# Designing a minibinder for a Thalassobacillus potassium channel

The target is a voltage-gated potassium channel from Thalassobacillus, possibly just one domain of it. The site is mostly helical, with nonpolar patches bordered by charged residues.

Target sequence: MENHHIIIGWNKCSKQLIQKIRDNGKKEGIILIDDSLKFIPDELPKDVSFIKGNAYNPDVLVKADIKHAKIVMITSDPAKREEEADHQSIMFTVAAKAANPNVRVITEILTRKQAENAKRVGASTIIQSSELLGGLMYNTLNYHSAQKNKI

Starting 70-residue binder: MDKEIIEEMKKLFGKWFKKIKNPESYLKQLEKLKEIAKEDPEFKKFVLKILKKNFSPPSFSFLKDIILKN

A model of the two together, with the target as the first chain:
Amino acid sequence: MENHHIIIGWNKCSKQLIQKIRDNGKKEGIILIDDSLKFIPDELPKDVSFIKGNAYNPDVLVKADIKHAKIVMITSDPAKREEEADHQSIMFTVAAKAANPNVRVITEILTRKQAENAKRVGASTIIQSSELLGGLMYNTLNYHSAQKNKI
Amino acid sequence: MDKEIIEEMKKLFGKWFKKIKNPESYLKQLEKLKEIAKEDPEFKKFVLKILKKNFSPPSFSFLKDIILKN
């Protein structure tokens, strides 16, 4: 498989991400890596490849053909405490960039402290999901006022 | 980075280096881990735990020595 997307972690975020990629007609292959499940998720589209394993392991990344991947997208593990989830995502970023220094890596990070470390280990884009969500919720405080001011 | 370190990496990890880009990128990432581990003891504990679980004893010992080397 070449020029494919590697997604790390099966959760609500990655489910939505896969759906959006497919809804927009993207034809590149998708490989999902997850260590938490015994079986392929029922909700996974049939054209998405599933690899059971952890992405720290070079053998798992070799199975995902990371040498030829276009992008790696790392989602936070919702089963972990915030700091451990961030440590895990940083280590996934380390492993991906070690295996392919040219691969683009998008890393979800929950804490501001660990966002800097994700950058240091080569994340191309850092998604601070808690900060983004909080910002969006705050912006709804002003949405009604902005609509009133149009007239 | 030392040529001797790269030669040892090739011995320990040679089979998967043929399937990934190169050993130098792996060493660059280990150096970045080392710098973060010096600054953050909780991160250091996590890294060593993960390396121990996922690598054989000779490979773990090698990676540990790189991470902890001053």

Every structure and binding outcome here is a computational prediction, not a measurement.

Each mutant is compared with the reference, the best design so far, which is initially the starting binder. Substituted residues belong to the binder, and the partners they touch belong to the target.

## Helices 2 and 3 and the loop between them

Problem: Phe43 rests on target His87 and Ile90, Phe55 rests on Pro58, and Glu42 grazes Glu83 and His87. What follows from asparagine in place of Phe43, leucine in place of Phe55 and aspartate in place of Glu42?

Solution: Predicted binding is much weaker, with no reliable pose. Losing aromatic packing at separate patches may be responsible.

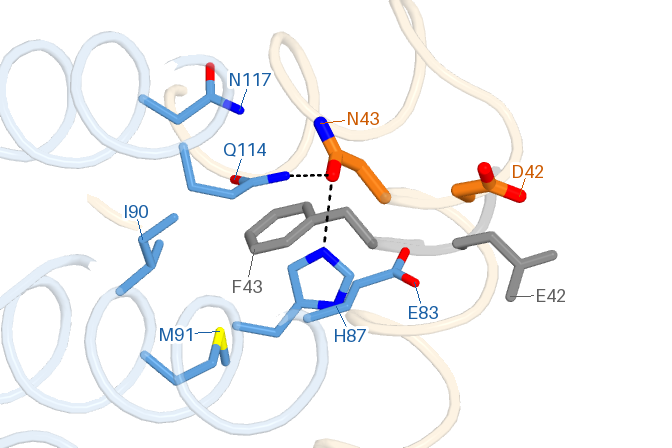
Asn43 and Asp42 near target Glu83, His87 and Ile90, with old side chains gray, new ones orange and target residues blue. Each close-up shows one of several predicted models, with close polar atoms joined by dashes; a bond that most other predictions lack is treated as absent in the text.

Problem: Glu39 forms a salt bridge with target Arg120. Asp40 forms one with Lys113 and hydrogen-bonds to Gln114, though it lies near the like-charged Glu83. Asn54 brushes the target's own Asn54, Tyr56 and Asn57. How do lysine in place of Glu39, phenylalanine in place of Asp40 and aspartate in place of Asn54 fare?

Solution: The mutant is far less likely to bind, by the model, and finds no dependable position. Removing the acids that face Lys113 and Arg120 is a plausible cause.

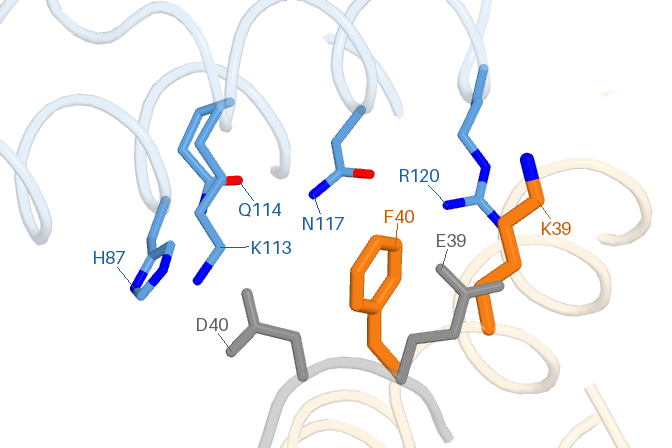
Phe40 and Lys39, overlaid on the reference pose, near target Lys113 and Arg120.

Problem: Leu33 packs against target Met91 and Val94, while Glu35 grazes Arg120. What about methionine in place of Leu33, with leucine in place of both Glu35 and the salt-bridging Asp40?

Solution: The modelled interaction gets weaker. Met33 keeps the same partners and Leu35 remains marginal, but Leu40 cannot make aspartate's polar bonds. A new bridge from binder Lys49 to target Glu84 apparently fails to compensate.

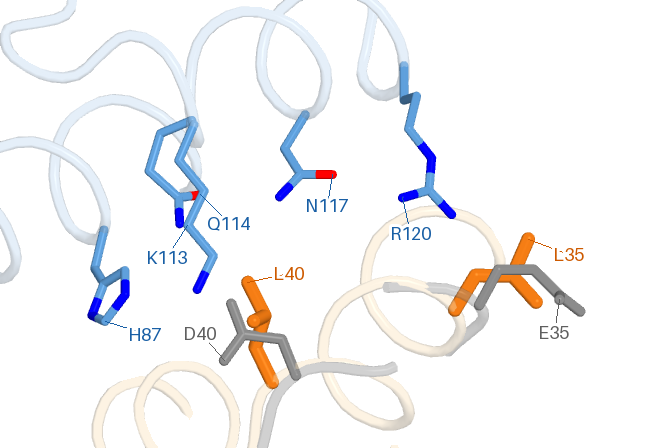
Leu40 and Leu35 near target Lys113, Gln114 and Arg120.

Problem: Gln29 hydrogen-bonds to the backbone of target Val94 and Val121. What happens with tyrosine in place of Gln29, plus phenylalanine in place of Leu33 and tryptophan in place of Phe43, both packing positions?

Solution: This is predicted to destabilize the complex severely, leaving its geometry uncertain. The larger side chains may crowd the interface.

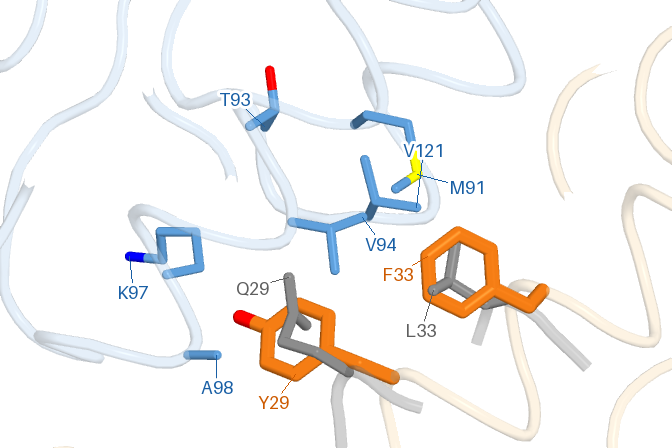
Tyr29 and Phe33 near target Met91, Val94 and Val121.

Problem: Val47 only skims target Met91. How does isoleucine in place of Val47 do, alongside proline in place of the peripheral Glu42 and valine in place of Phe43, which covers His87 and Ile90?

Solution: The mutant is predicted to bind worse. Pro42 and Ile47 stay marginal, while Val43 touches His87 but loses Ile90, suggesting it is too short. Proline could also disturb helix 3.

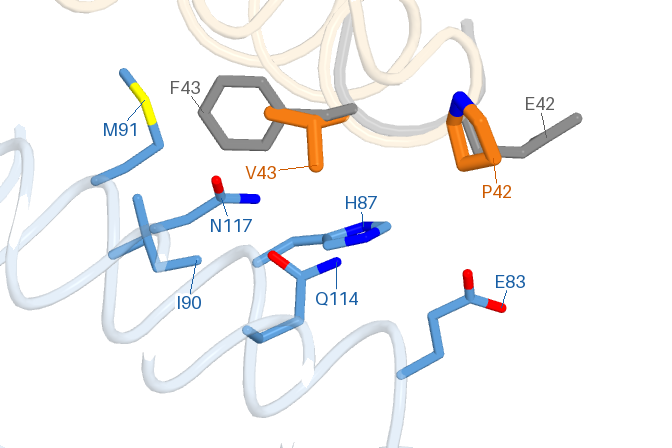
Val43 and Pro42 near target His87 and Ile90.

Problem: Consider arginine in place of the backbone-bonding Gln29, tyrosine in place of Phe43 on target Ile90, and isoleucine in place of Phe55 on Pro58. How does binding respond?

Solution: Predicted binding weakens sharply, and no clear pose emerges. Arginine may fit poorly near target Lys97, although the other substitutions could matter as much.

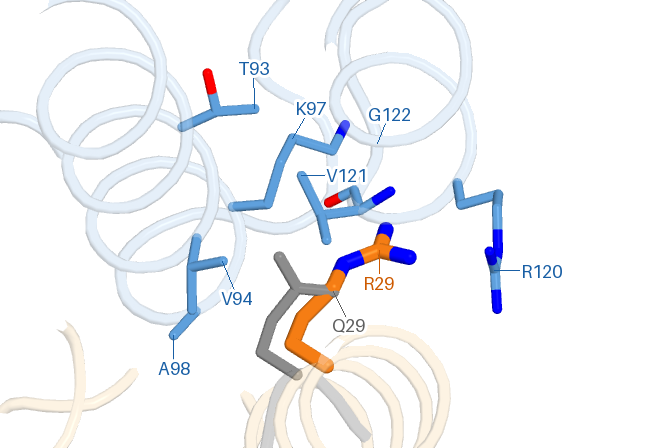
Arg29 near target Val94, Lys97 and Val121.

Problem: Ser25 hydrogen-bonds to the backbone of target Ala98 and touches Pro101. What comes of tyrosine in place of Ser25, isoleucine in place of the marginal Glu35, and glutamate in place of Asp40, the partner of Lys113?

Solution: The modelled interaction weakens. Tyr25 packs on Lys97 and Pro101 without the backbone bond, and binder Gln29 loses its bond to Val94. Glu40 bonds to Gln114 and Asn117 but forms no salt bridge, so charge alone seems insufficient there.

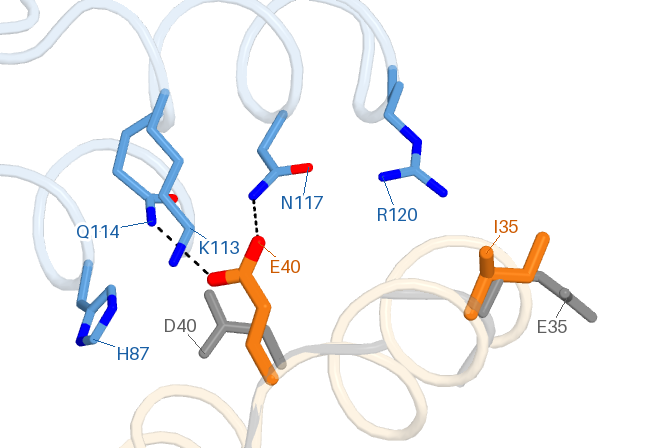
Glu40 and Ile35 near target Lys113, Asn117 and Arg120.

Problem: Ile36 lies against target Asn117 and Arg120. What is the effect of leucine in place of Ile36, phenylalanine in place of Leu33 over Met91, and glutamine in place of the salt-bridging Asp40?

Solution: The mutant is predicted to bind much worse. Phe33 keeps its partners, Leu36 trades Arg120 for Val121, and Gln40 loses the polar bonds. Binder Ser25 and Phe55 also release Ala98 and Pro58, hinting at a shifted fit.

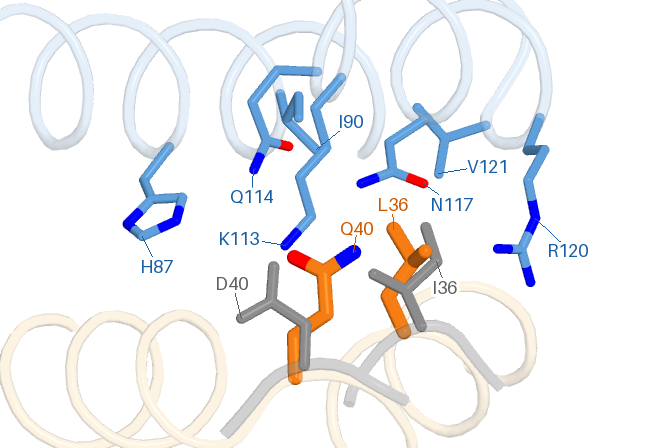
Leu36 and Gln40 near target Lys113, Asn117 and Val121.

Problem: Phe46 spans target Glu84, His87, Gln88 and Met91. How does arginine in place of Phe46 fare, with threonine in place of Phe43 on His87 and tyrosine in place of Glu39, the partner of Arg120?

Solution: Binding is less likely, by the model. Arg46 bridges to Glu84 and Thr43 bonds to His87 and Gln114, while Tyr39 has no lasting contact. The new bonds probably cannot repay the lost aromatic packing and Arg120 bridge.

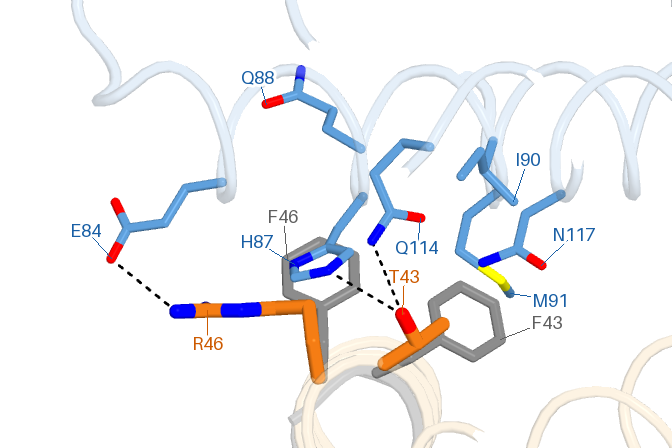
Arg46 and Thr43 near target Glu84, His87 and Gln114.

## Around target Pro58 and beyond

Problem: Lys21 leans on target Lys67. What results from histidine in place of Lys21, with tyrosine in place of both the salt-bridging Asp40 and Phe55 on Pro58?

Solution: The modelled interaction gets far weaker, with no trustworthy pose. A bulky ring may suit position 40's polar surroundings poorly.

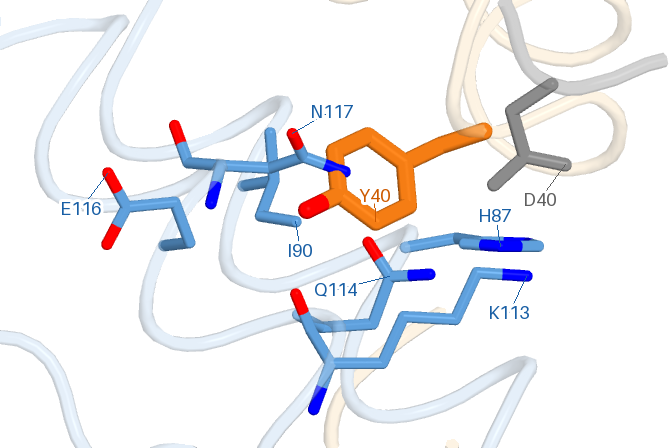
Tyr40, overlaid on the reference pose, near target Lys113 and Gln114.

Problem: Trp16 and Phe55 both touch target Pro58. What do leucine in place of Trp16, valine in place of Phe55 and phenylalanine in place of the backbone-bonding Gln29 do?

Solution: They are predicted to destabilize the complex greatly, and its arrangement is unresolved. Phenylalanine cannot make glutamine's side-chain hydrogen bonds, and Pro58 loses its aromatic neighbors, so either could contribute.

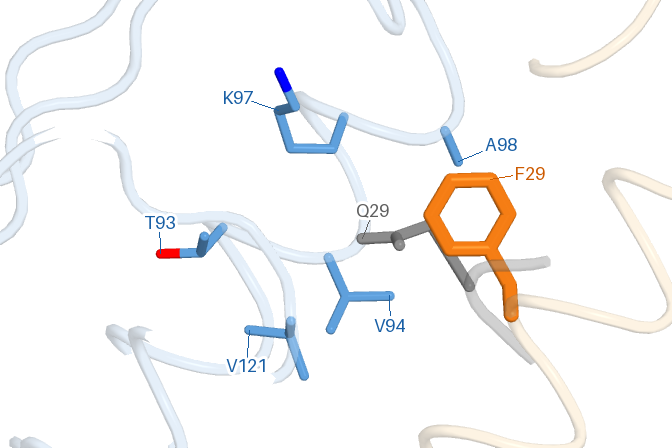
Phe29 near target Val94, Ala98 and Val121.

Problem: Ile20 touches target Ala99, Lys21 touches Lys67, and Tyr26 touches Ala98. What follows from glycine in place of Ile20, tyrosine in place of Lys21 and phenylalanine in place of Tyr26?

Solution: Predicted binding is stronger, and this mutant becomes the reference. Tyr21 settles against Pro58, Val62, Ala98 and Ala99, while Gly20 and Phe26 make only glancing contact and Ser25 lets go of Ala98. The ring plausibly suits this nonpolar patch, perhaps helped by glycine's flexibility.

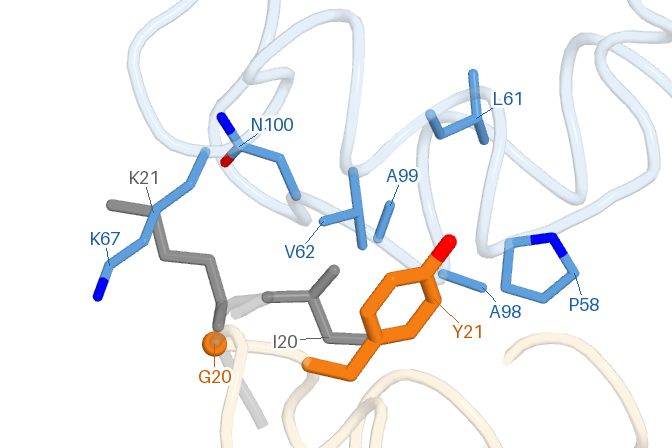
Tyr21 and Gly20 near target Pro58, Val62, Ala98 and Ala99.

Problem: Lys15 now forms a salt bridge with target Asp59, Phe17 has no persistent contact, and Phe46 packs around His87. What about aspartate in place of Lys15, with glutamate in place of both Phe17 and Phe46?

Solution: The mutant is predicted to bind worse. Asp15 and Glu17 hold nothing, binder Trp16 loses Asp59, and Glu46 sits near Glu84. Adding acids beside target acids is probably unfavorable.

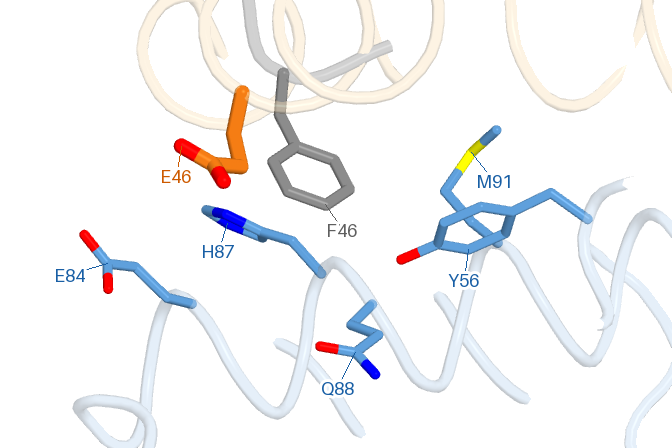
Glu46 near target Glu84, His87 and Met91.

## The helical face and its flanking loops

Problem: Ser25 touches target Pro101, Leu33 covers Met91 and Val94, and binder Asn54 hydrogen-bonds to target Asn54. How do asparagine in place of Ser25, isoleucine in place of Leu33 and threonine in place of Asn54 fare?

Solution: The modelled interaction gets stronger, making this the reference. Asn25 bonds to the backbone of Lys97 and Ala98, Ile33 keeps leucine's partners, and Thr54 retains the hydrogen bond while packing on Tyr56 and Asn57. Either set of added contacts could explain the gain.

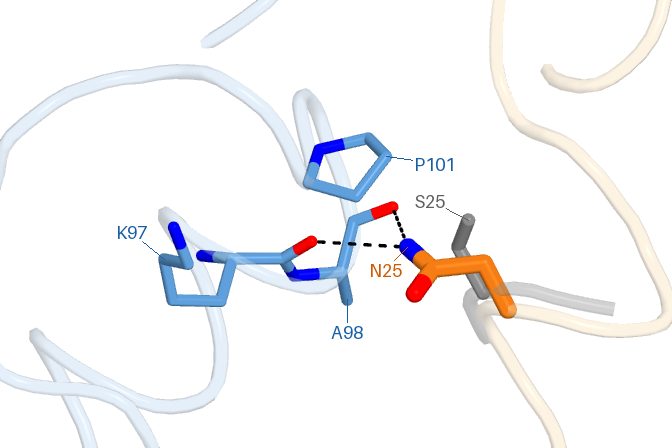
Asn25 near target Lys97, Ala98 and Pro101.

Problem: Lys32 packs on target Val121, and Lys49 grazes Glu84. What happens with glutamate in place of Lys32, glutamine in place of Lys49 and serine in place of the salt-bridging Asp40?

Solution: Predicted binding is weaker. Ser40 and Gln49 make no sustained contact, and Glu32 merely brushes Arg120 and Val121. The missing Lys113 bridge is one likely cost.

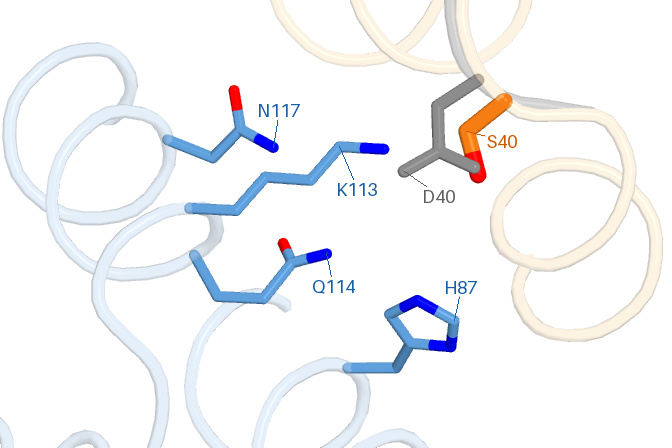
Ser40 near target Lys113 and Gln114.

Problem: Lys19 rests on target Val62, Asp40 pairs with Lys113, and Phe55 covers Pro58. What does glutamate in place of each do?

Solution: The mutant is much less likely to bind, by the model. Glu19 keeps Val62, but Glu40 again lacks the salt bridge. Glu55 leaves Pro58 and binder Thr54 loses its contacts, suggesting that this end lifts away.

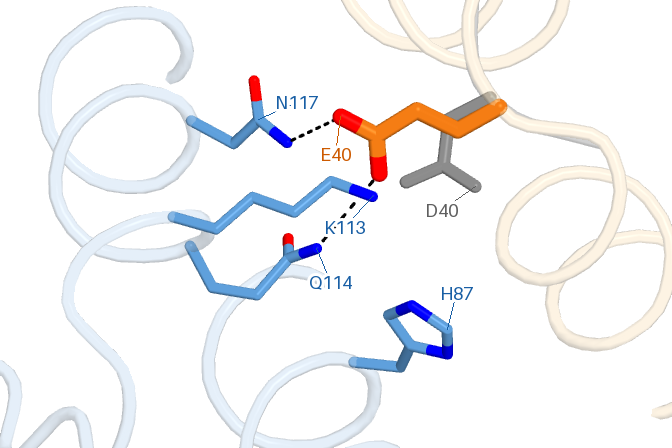
Glu40 near target Lys113, Gln114 and Asn117.

Problem: Tyr21 covers target Pro58, Ala98 and Ala99, while Ile50 and Thr54 touch Tyr56. What comes of valine in place of both Tyr21 and Ile50, with asparagine in place of Thr54?

Solution: This is predicted to destabilize the complex. Val50 keeps Tyr56, but Val21 reaches only Ala99, and binder Asn54 keeps its hydrogen bond without threonine's packing. Reduced coverage probably explains the decline.

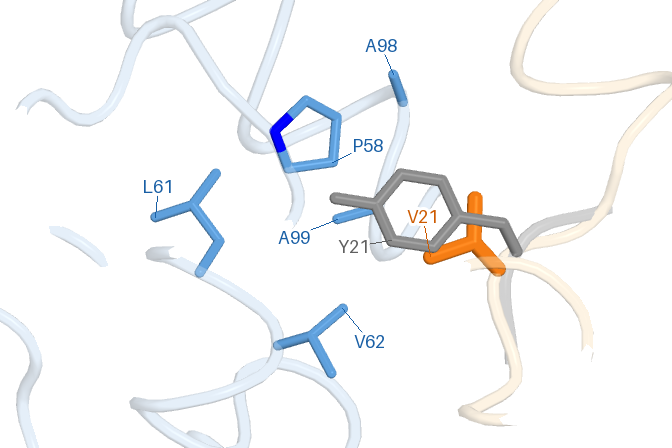
Val21 near target Pro58, Ala98 and Ala99.

## What the predictions favor

The best design carries Gly20, Tyr21, Asn25, Phe26, Ile33 and Thr54. It is predicted to bind far better than the start, with a confidently modelled interface.

Final sequence: MDKEIIEEMKKLFGKWFKKGYNPENFLKQLEKIKEIAKEDPEFKKFVLKILKKTFSPPSFSFLKDIILKN

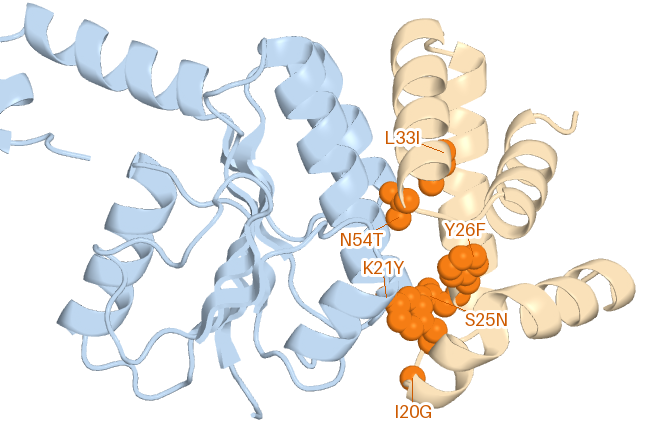
The final complex, with the target pale blue, the binder pale orange and substituted side chains as orange spheres.

Substitutions always come in groups, so individual preferences are inferences. The predictions favor aromatic cover: binder Trp16, Tyr21 and Phe55 around target Pro58, and Phe43 and Phe46 around His87 and Met91. Binder Ile33 suits Met91 and Val94, and Thr54 suits the loop around Tyr56.

They also favor the amides of binder Asn25 and Gln29 against the target backbone, and opposite charges that pair binder Lys15 with Asp59, Glu39 with Arg120 and Asp40 with Lys113.

They argue against bulky residues at binder position 29, acids facing target Asp59 or Glu84, and replacing Asp40, Phe43 or Phe55, even with close chemical relatives.